Q: The target is a bacterial protein containing a PadR transcription regulator N-terminal domain: MSILSKQEELILLAVWRLHDEAYGVKIRKYLIEVTGCDISIGGIYVPLDRLVRKEFLQAYQGEPTPERGGMSKRYYKLTSEGVEALQEARRVHETLWEGLPQPSFSSG

The starting design is an antibody Fv: VH: EVQLVQSGAEVKKPGESLKISCKGSAYTFTVSTLGWVRQMPGKGLEWMGLIYPDDGKTEYSPSFQGQVTISADKSITTAYLQWSSLKASDTAMYYCARYPYDYLFALDSWGQGTLVTVSS VL: DIVMTQTPLSSPVTLGQPASISCRSSQSLQVSEDRAYLSWLQQRPGQPPRLLIYEGSNRFSGVPDRFSGSGAGTDFTLKISRVEAEDVGVYYCMQSFDGPATFGGGTKVEIK

In silico complex, binder last:
């Protein structure tokens, strides 16, 4: 059983959402936007590298953009193992959320 | 080859506004991030902030947040650094610099610098 | 903010002799086993900075092979194997791993 960290889970989901546009800068910008939390460069690239080593992501070089400068980008895509890890994380989350009792708070 | 050409030196008085420019060429302007770096006379380098030219979003160093405005016009491949009210302590050399590829690791191309002198 | 500490502040060297510049960060800059988000810049007198080394040890295009970067984690070194007159200037390390990008205070290399 492989338990994803919260950040790993967010990154895998961001890669899935971004489809063929999943590169580091865009993944970071997307996650900052949806979470409202500042995320450092290391906070994106360290877990991206780890997820590639775990074979939950595959990295590849895209073609240079059509504009001048000829720059290429390092893209990421989910593997079948990455999708399975996300599905297990979702199953665990659903189990943990199911049937939660109403929390008790001290009221005045 | 990638080039960043900055606007010329400026001599200003305190309280005046100023907008300096950085024009990029020989690369796709919208896929690279552009940063601004200050060097006060006889001092080291200070990162001011950056802009993503594709959507105009900016990130500022806390030391410069609210002190300057970074902007870009991607139709003319130009980024800007501007002050609404200059202070004598703004006297410095200002560089624009490019992050290579879509990574924010290193600044691989630098403009020639714009010297801004603010004195009464 | 990550603090970048360079030593020495000044490095007078004899032409043709080696120079070594140290950079220490207040936290690890390591991304993977062989990648750290540490770069080295050179600023010759009266010129803008230029990139020498990126990701700790990779020479940028057009940089002479007498320049080399090494180190990992929090401790990094720039070496010049044979200092030439054109190498006079100030050298800065830079990180962009966490928080605002920050630079070391600089190391002045000069010919004695």

How does it sit?

A: None of these binders has been made or tested, so both structures and outcomes are predictions. Numbering is sequential along each chain.

VH Asp54 and Asp55 form salt bridges with target Lys29, while VH Glu59 and Tyr52 engage target Arg28. In CDR-H3, VH Tyr101 meets target Met71, and VH Phe105 lies against target Ile41 and Tyr45. VL Tyr37 and Phe97 also cover that helix.

Q: What does VH Pro100Arg do?

A: It is predicted to be damaging. The proline only grazes target Met71, yet with arginine the antibody cannot be placed reliably. So slight a contact does not explain the loss.

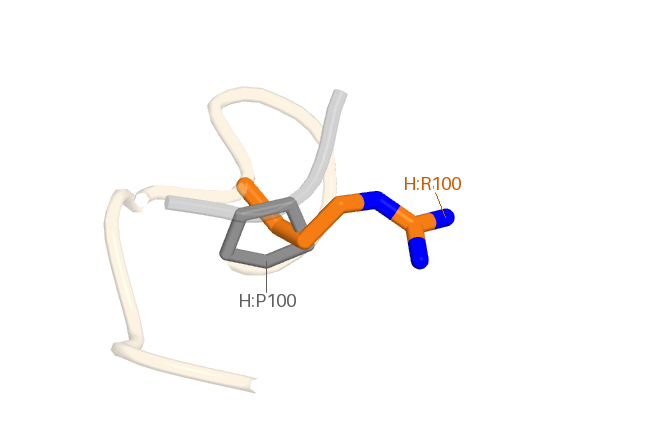
VH Pro100Arg is shown with the old side chain gray and the new orange; target residues, blue in close-ups, are too distant to appear here. Each close-up shows one of several predicted models, with close polar atoms joined by dashes; some don't hold up in repeat predictions, and the text doesn't count them.

Q: And VH Tyr52Phe/Asp102Glu?

A: Predicted binding is reduced, and the pose is uncertain. Phenylalanine lacks the hydroxyl for a hydrogen bond to target Arg28, and glutamate lengthens a side chain resting against target Tyr23 and Lys73. Either could be responsible.

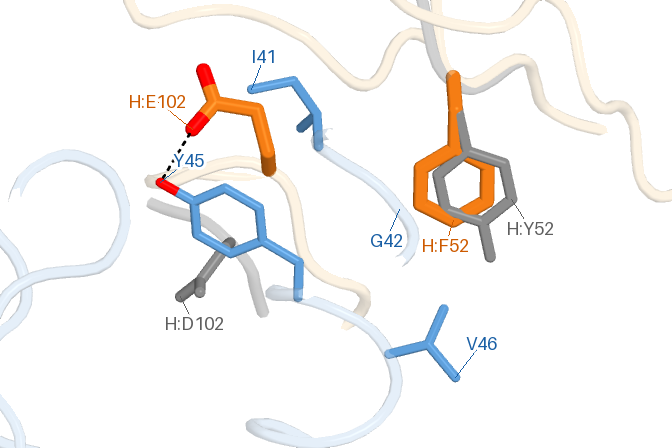
VH Tyr52Phe/Asp102Glu is shown with target Ile41, Gly42, Tyr45 and Val46.

Q: What about VH Asp55Gln/VL Phe97Tyr?

A: The modelled interaction gets weaker, with no dependable pose. Glutamine removes a charge paired with target Lys29. VL Phe97 touches target Gly42 and Val46, a nonpolar patch that may not suit a hydroxyl, but the two effects cannot be separated.

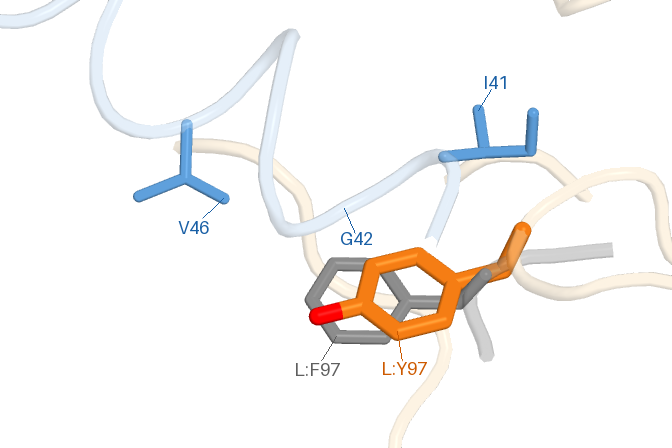
VL Phe97Tyr appears beside target Ile41, Gly42 and Val46.

Q: How does VH Asp102Val/Tyr103Ala fare?

A: This candidate is predicted to bind worse. It gives up an acid beside target Lys73 and a ring lying against target Tyr45 and Arg74. Its own contacts are too uncertain to read.

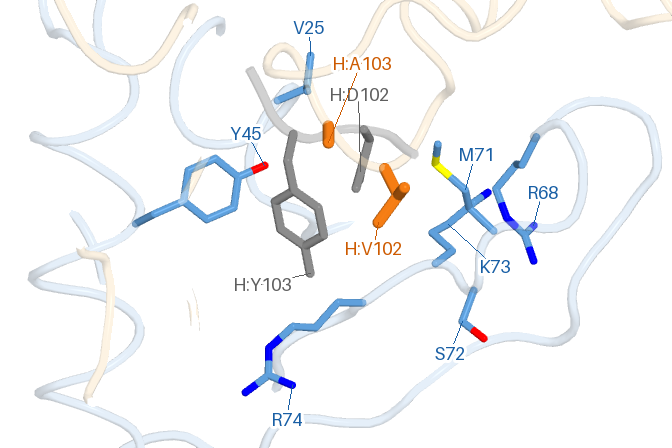
VH Asp102Val/Tyr103Ala is shown near target Tyr45, Lys73 and Arg74.

Q: And VH Tyr103Leu/VL Phe97Tyr?

A: The pair is predicted to be damaging and leaves the pose unsettled. Leucine may be a poor substitute for a flat ring against target Tyr45 and Arg74, though the added hydroxyl near target Val46 is again a suspect.

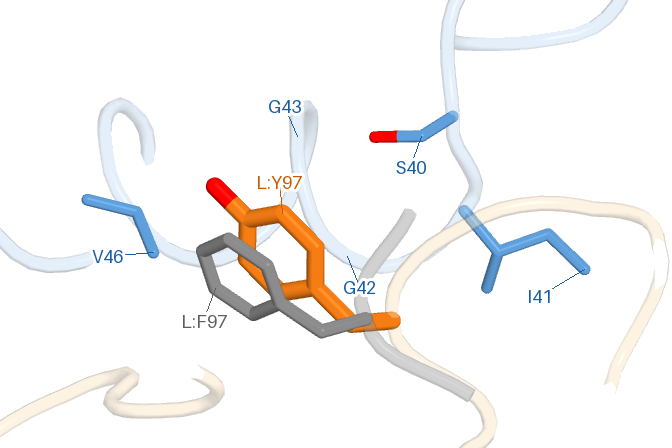
VL Phe97Tyr is drawn with target Ser40 through Gly43 and Val46.

Q: What happens with VH Thr28Arg/VL Val31Tyr?

A: Predicted binding is reduced. The small originals touch target Glu67 and Tyr45, respectively. Bulkier replacements might crowd these sites, but there is no trustworthy pose to confirm it.

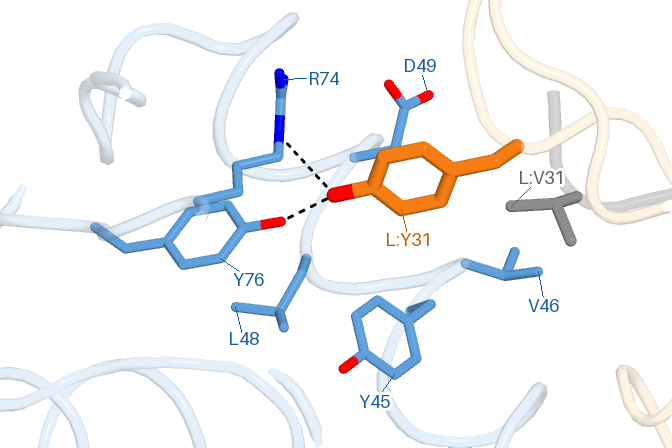
VL Val31Tyr appears near target Tyr45, Asp49 and Arg74.

Q: What about VH Tyr52Phe/Phe105Ser?

A: It is predicted to be tolerated, and the starting design remains the baseline. VH Phe52 keeps target Lys29 but loses Val25 and the hydrogen bond to Arg28, while the serine lets go of target Ile41 and Tyr45. The contacts do not explain why this costs so little.

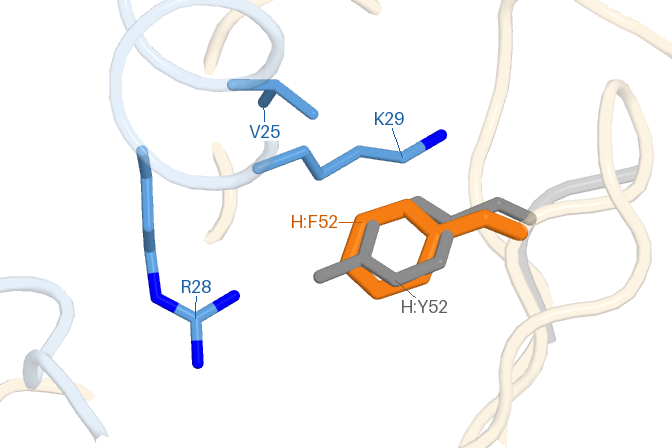
VH Tyr52Phe is shown with target Val25, Arg28 and Lys29.

Q: And VH Asp102Ile alone?

A: The modelled interaction gets weaker, and the placement becomes doubtful. A branched hydrocarbon replaces the acid beside target Tyr23 and Lys73, suggesting that aspartate's charge or compact shape matters here.

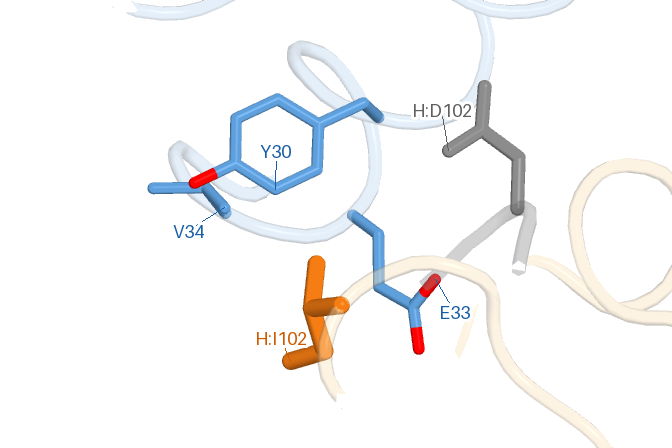
VH Asp102Ile is drawn with target Tyr30, Glu33 and Val34.

Q: How about VH Tyr27Asn/Glu59Thr?

A: The candidate is predicted to bind worse, without a clear pose. Threonine cannot keep the salt bridge to target Arg28. VH Tyr27 has no lasting target contact but might support its own loop, so either edit could matter.

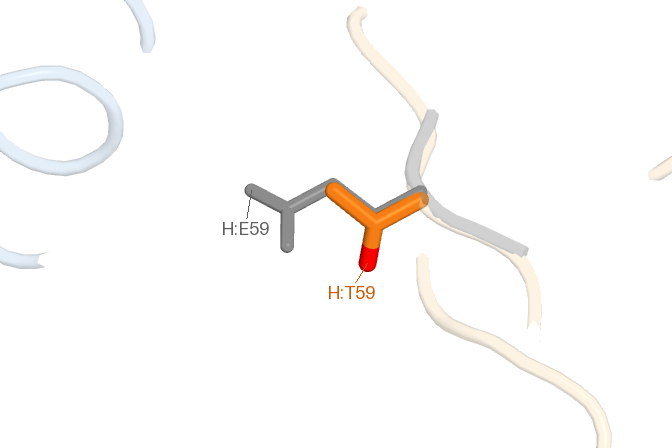
VH Glu59Thr is shown with no target residue close enough to draw.

Q: What does VH Tyr101Glu/VL Glu33Asp do?

A: Predicted binding is improved, and this becomes the baseline. Where the tyrosine leans on target Met71, VH Glu101 forms a salt bridge with target Lys73 and backbone hydrogen bonds with target Glu67 and Arg68. An acid plausibly suits this loop's basic residues. VH Thr28 also gains a hydrogen bond to target Glu67, although VL Tyr37 loses its packing against target Ile41 and Tyr45. VL position 33 makes no steady contact either way.

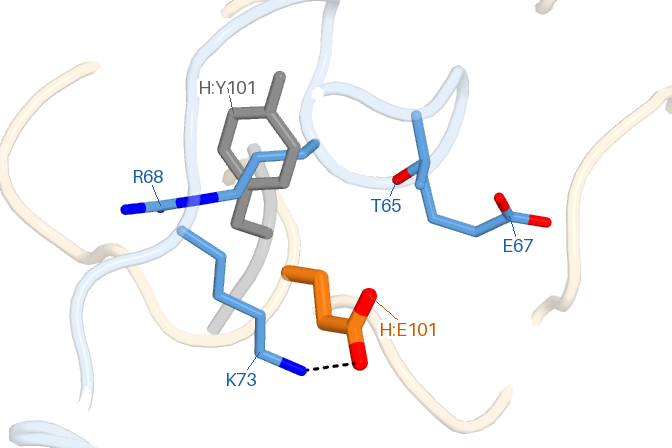
VH Tyr101Glu appears with target Thr65, Glu67, Arg68 and Lys73.

Q: And VL Tyr37Phe?

A: It is predicted to be advantageous and is carried forward. The baseline's tyrosine only brushes target Tyr45, whereas phenylalanine settles against both Ile41 and Tyr45. Shedding the hydroxyl probably lets the ring fit this hydrophobic patch. Nearby, target Asp49 loses its contact with VL Val31 and its salt bridge with VL Arg35, meeting VL Ser32 instead.

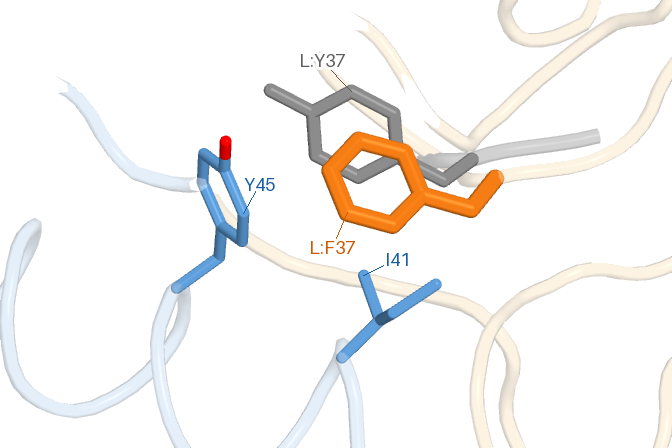
VL Tyr37Phe is shown beside target Ile41 and Tyr45.

Q: What about VH Asp55Tyr/Asp102Tyr?

A: The modelled interaction gets much weaker. VH Tyr55 touches target Lys29 and Glu33, and VH Tyr102 touches target Tyr23 and Lys73, but the aspartates' salt bridges to both lysines disappear. So does one between VH Lys57 and target Glu33. Aromatic packing seems unable to replace these charge pairs.

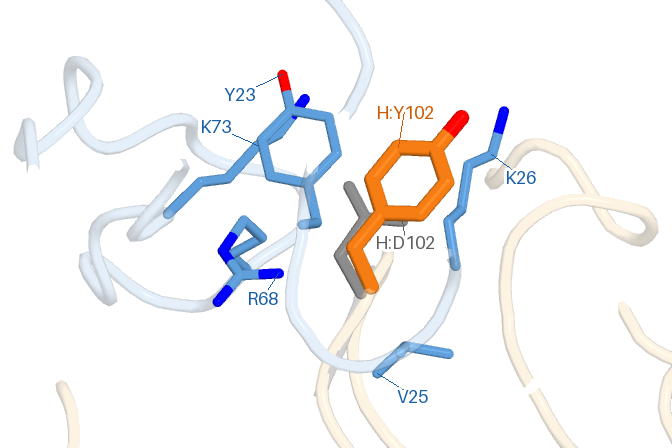
VH Asp102Tyr is drawn near target Tyr23, Arg68 and Lys73.

Q: How does VH Pro100Arg/VL Tyr54Phe fare?

A: It is predicted to bind better and becomes the baseline. The proline rests against target Arg68 and Met71; arginine keeps Met71 and hydrogen-bonds to the backbone of target Gly70. VL position 54, in the framework, lets go of target Met71. The pose shifts, bringing VH Val2 against target Gly69 and taking VH Glu101 off target Arg68. Since the same arginine is predicted to harm the starting design, its effect appears to depend on the surrounding edits.

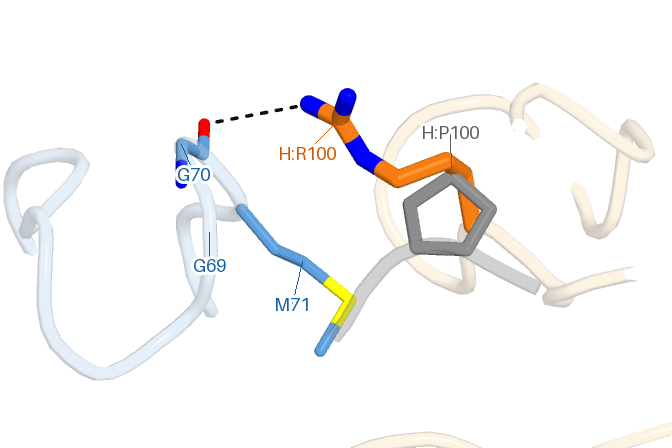
VH Pro100Arg appears with target Gly69, Gly70 and Met71.

Q: What if VL Phe54Tyr restores the hydroxyl?

A: Predicted binding is essentially unchanged, and the baseline stays. Neither ring holds a target contact in this pose, which points to VH Arg100 as the source of the preceding gain.

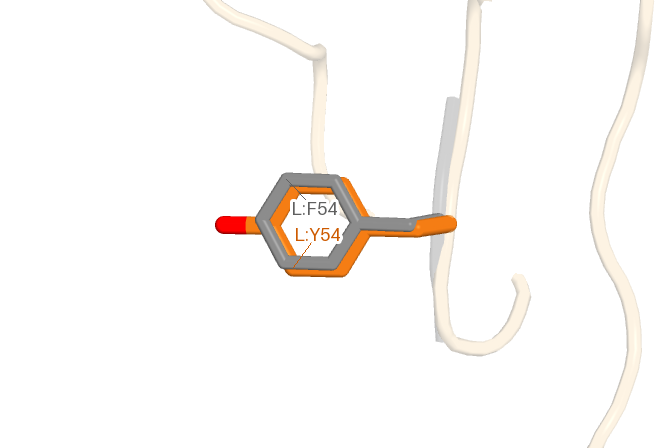
VL Phe54Tyr is shown with no target residue in drawing range.

Q: And VL Asp33Glu/Phe54Tyr?

A: Together these are predicted to be tolerated, but they are not kept. Neither position engages the target steadily, before or after. This suggests that VH Glu101 accounts for the gain it shares with VL Asp33.

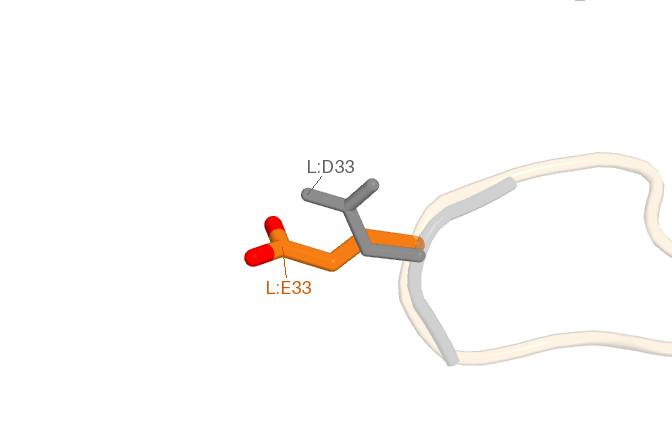
VL Asp33Glu appears without any target residue near enough to draw.

Q: What about VH Tyr27Phe/Leu104Ile?

A: Predicted binding is reduced. Either ring only skims target Glu67 through Gly69, and either aliphatic side chain just reaches target Tyr45. Elsewhere, VL Phe97 loses target Val46, while VH Glu101 gains a salt bridge to target Lys73 and VL Pro100 meets target Ile41. These mixed changes offer no clear cause.

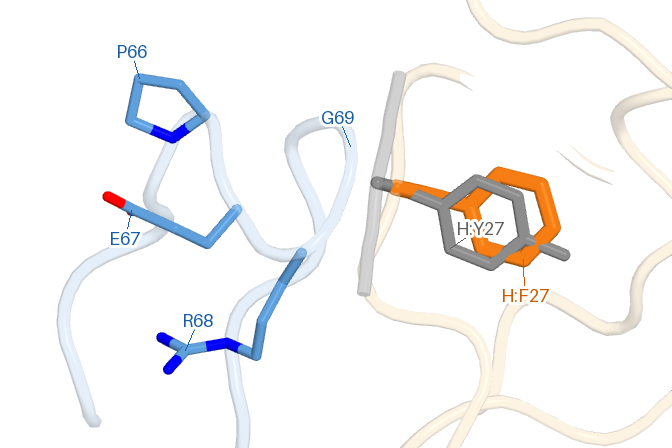
VH Tyr27Phe is shown with target Pro66 through Gly69.

Q: Which design ranks highest overall?

A: The one carrying VH Pro100Arg/Tyr101Glu and VL Glu33Asp/Tyr37Phe/Tyr54Phe: VH: EVQLVQSGAEVKKPGESLKISCKGSAYTFTVSTLGWVRQMPGKGLEWMGLIYPDDGKTEYSPSFQGQVTISADKSITTAYLQWSSLKASDTAMYYCARYREDYLFALDSWGQGTLVTVSS VL: DIVMTQTPLSSPVTLGQPASISCRSSQSLQVSDDRAFLSWLQQRPGQPPRLLIFEGSNRFSGVPDRFSGSGAGTDFTLKISRVEAEDVGVYYCMQSFDGPATFGGGTKVEIK

It is predicted to bind far better than the start, with moderate confidence in the modelled interface.

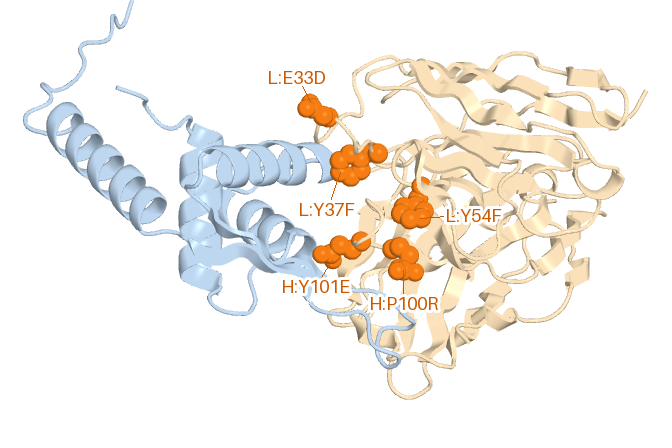
The whole complex shows the target pale blue and the binder pale orange, with side chains that differ from the start as orange spheres.

Q: What does this target want from a binder?

A: The predictions favor nonpolar rings on the target helix from Ile41 to Val46, most clearly VL Phe37, alongside VL Phe97. They favor complementary charges on the other contacted helix: VH Asp54 and Asp55 for target Lys29, VH Glu59 for target Arg28, and VH Lys57 for target Glu33. The target loop from Glu67 to Ser72 offers its backbone for hydrogen bonds with VH Thr28, Arg98, Arg100 and Asp102, though Arg100 helps only in candidates that also carry VH Glu101 and VL Phe37.

VL positions 33 and 54 accept conservative swaps. Replacing VH Asp102 is best avoided, since every candidate doing so is predicted to bind worse, especially when it and VH Asp55 both become tyrosine. Replacing VH Tyr103 or adding a hydroxyl to VL Phe97 also looks unfavorable, although that evidence comes only from paired edits.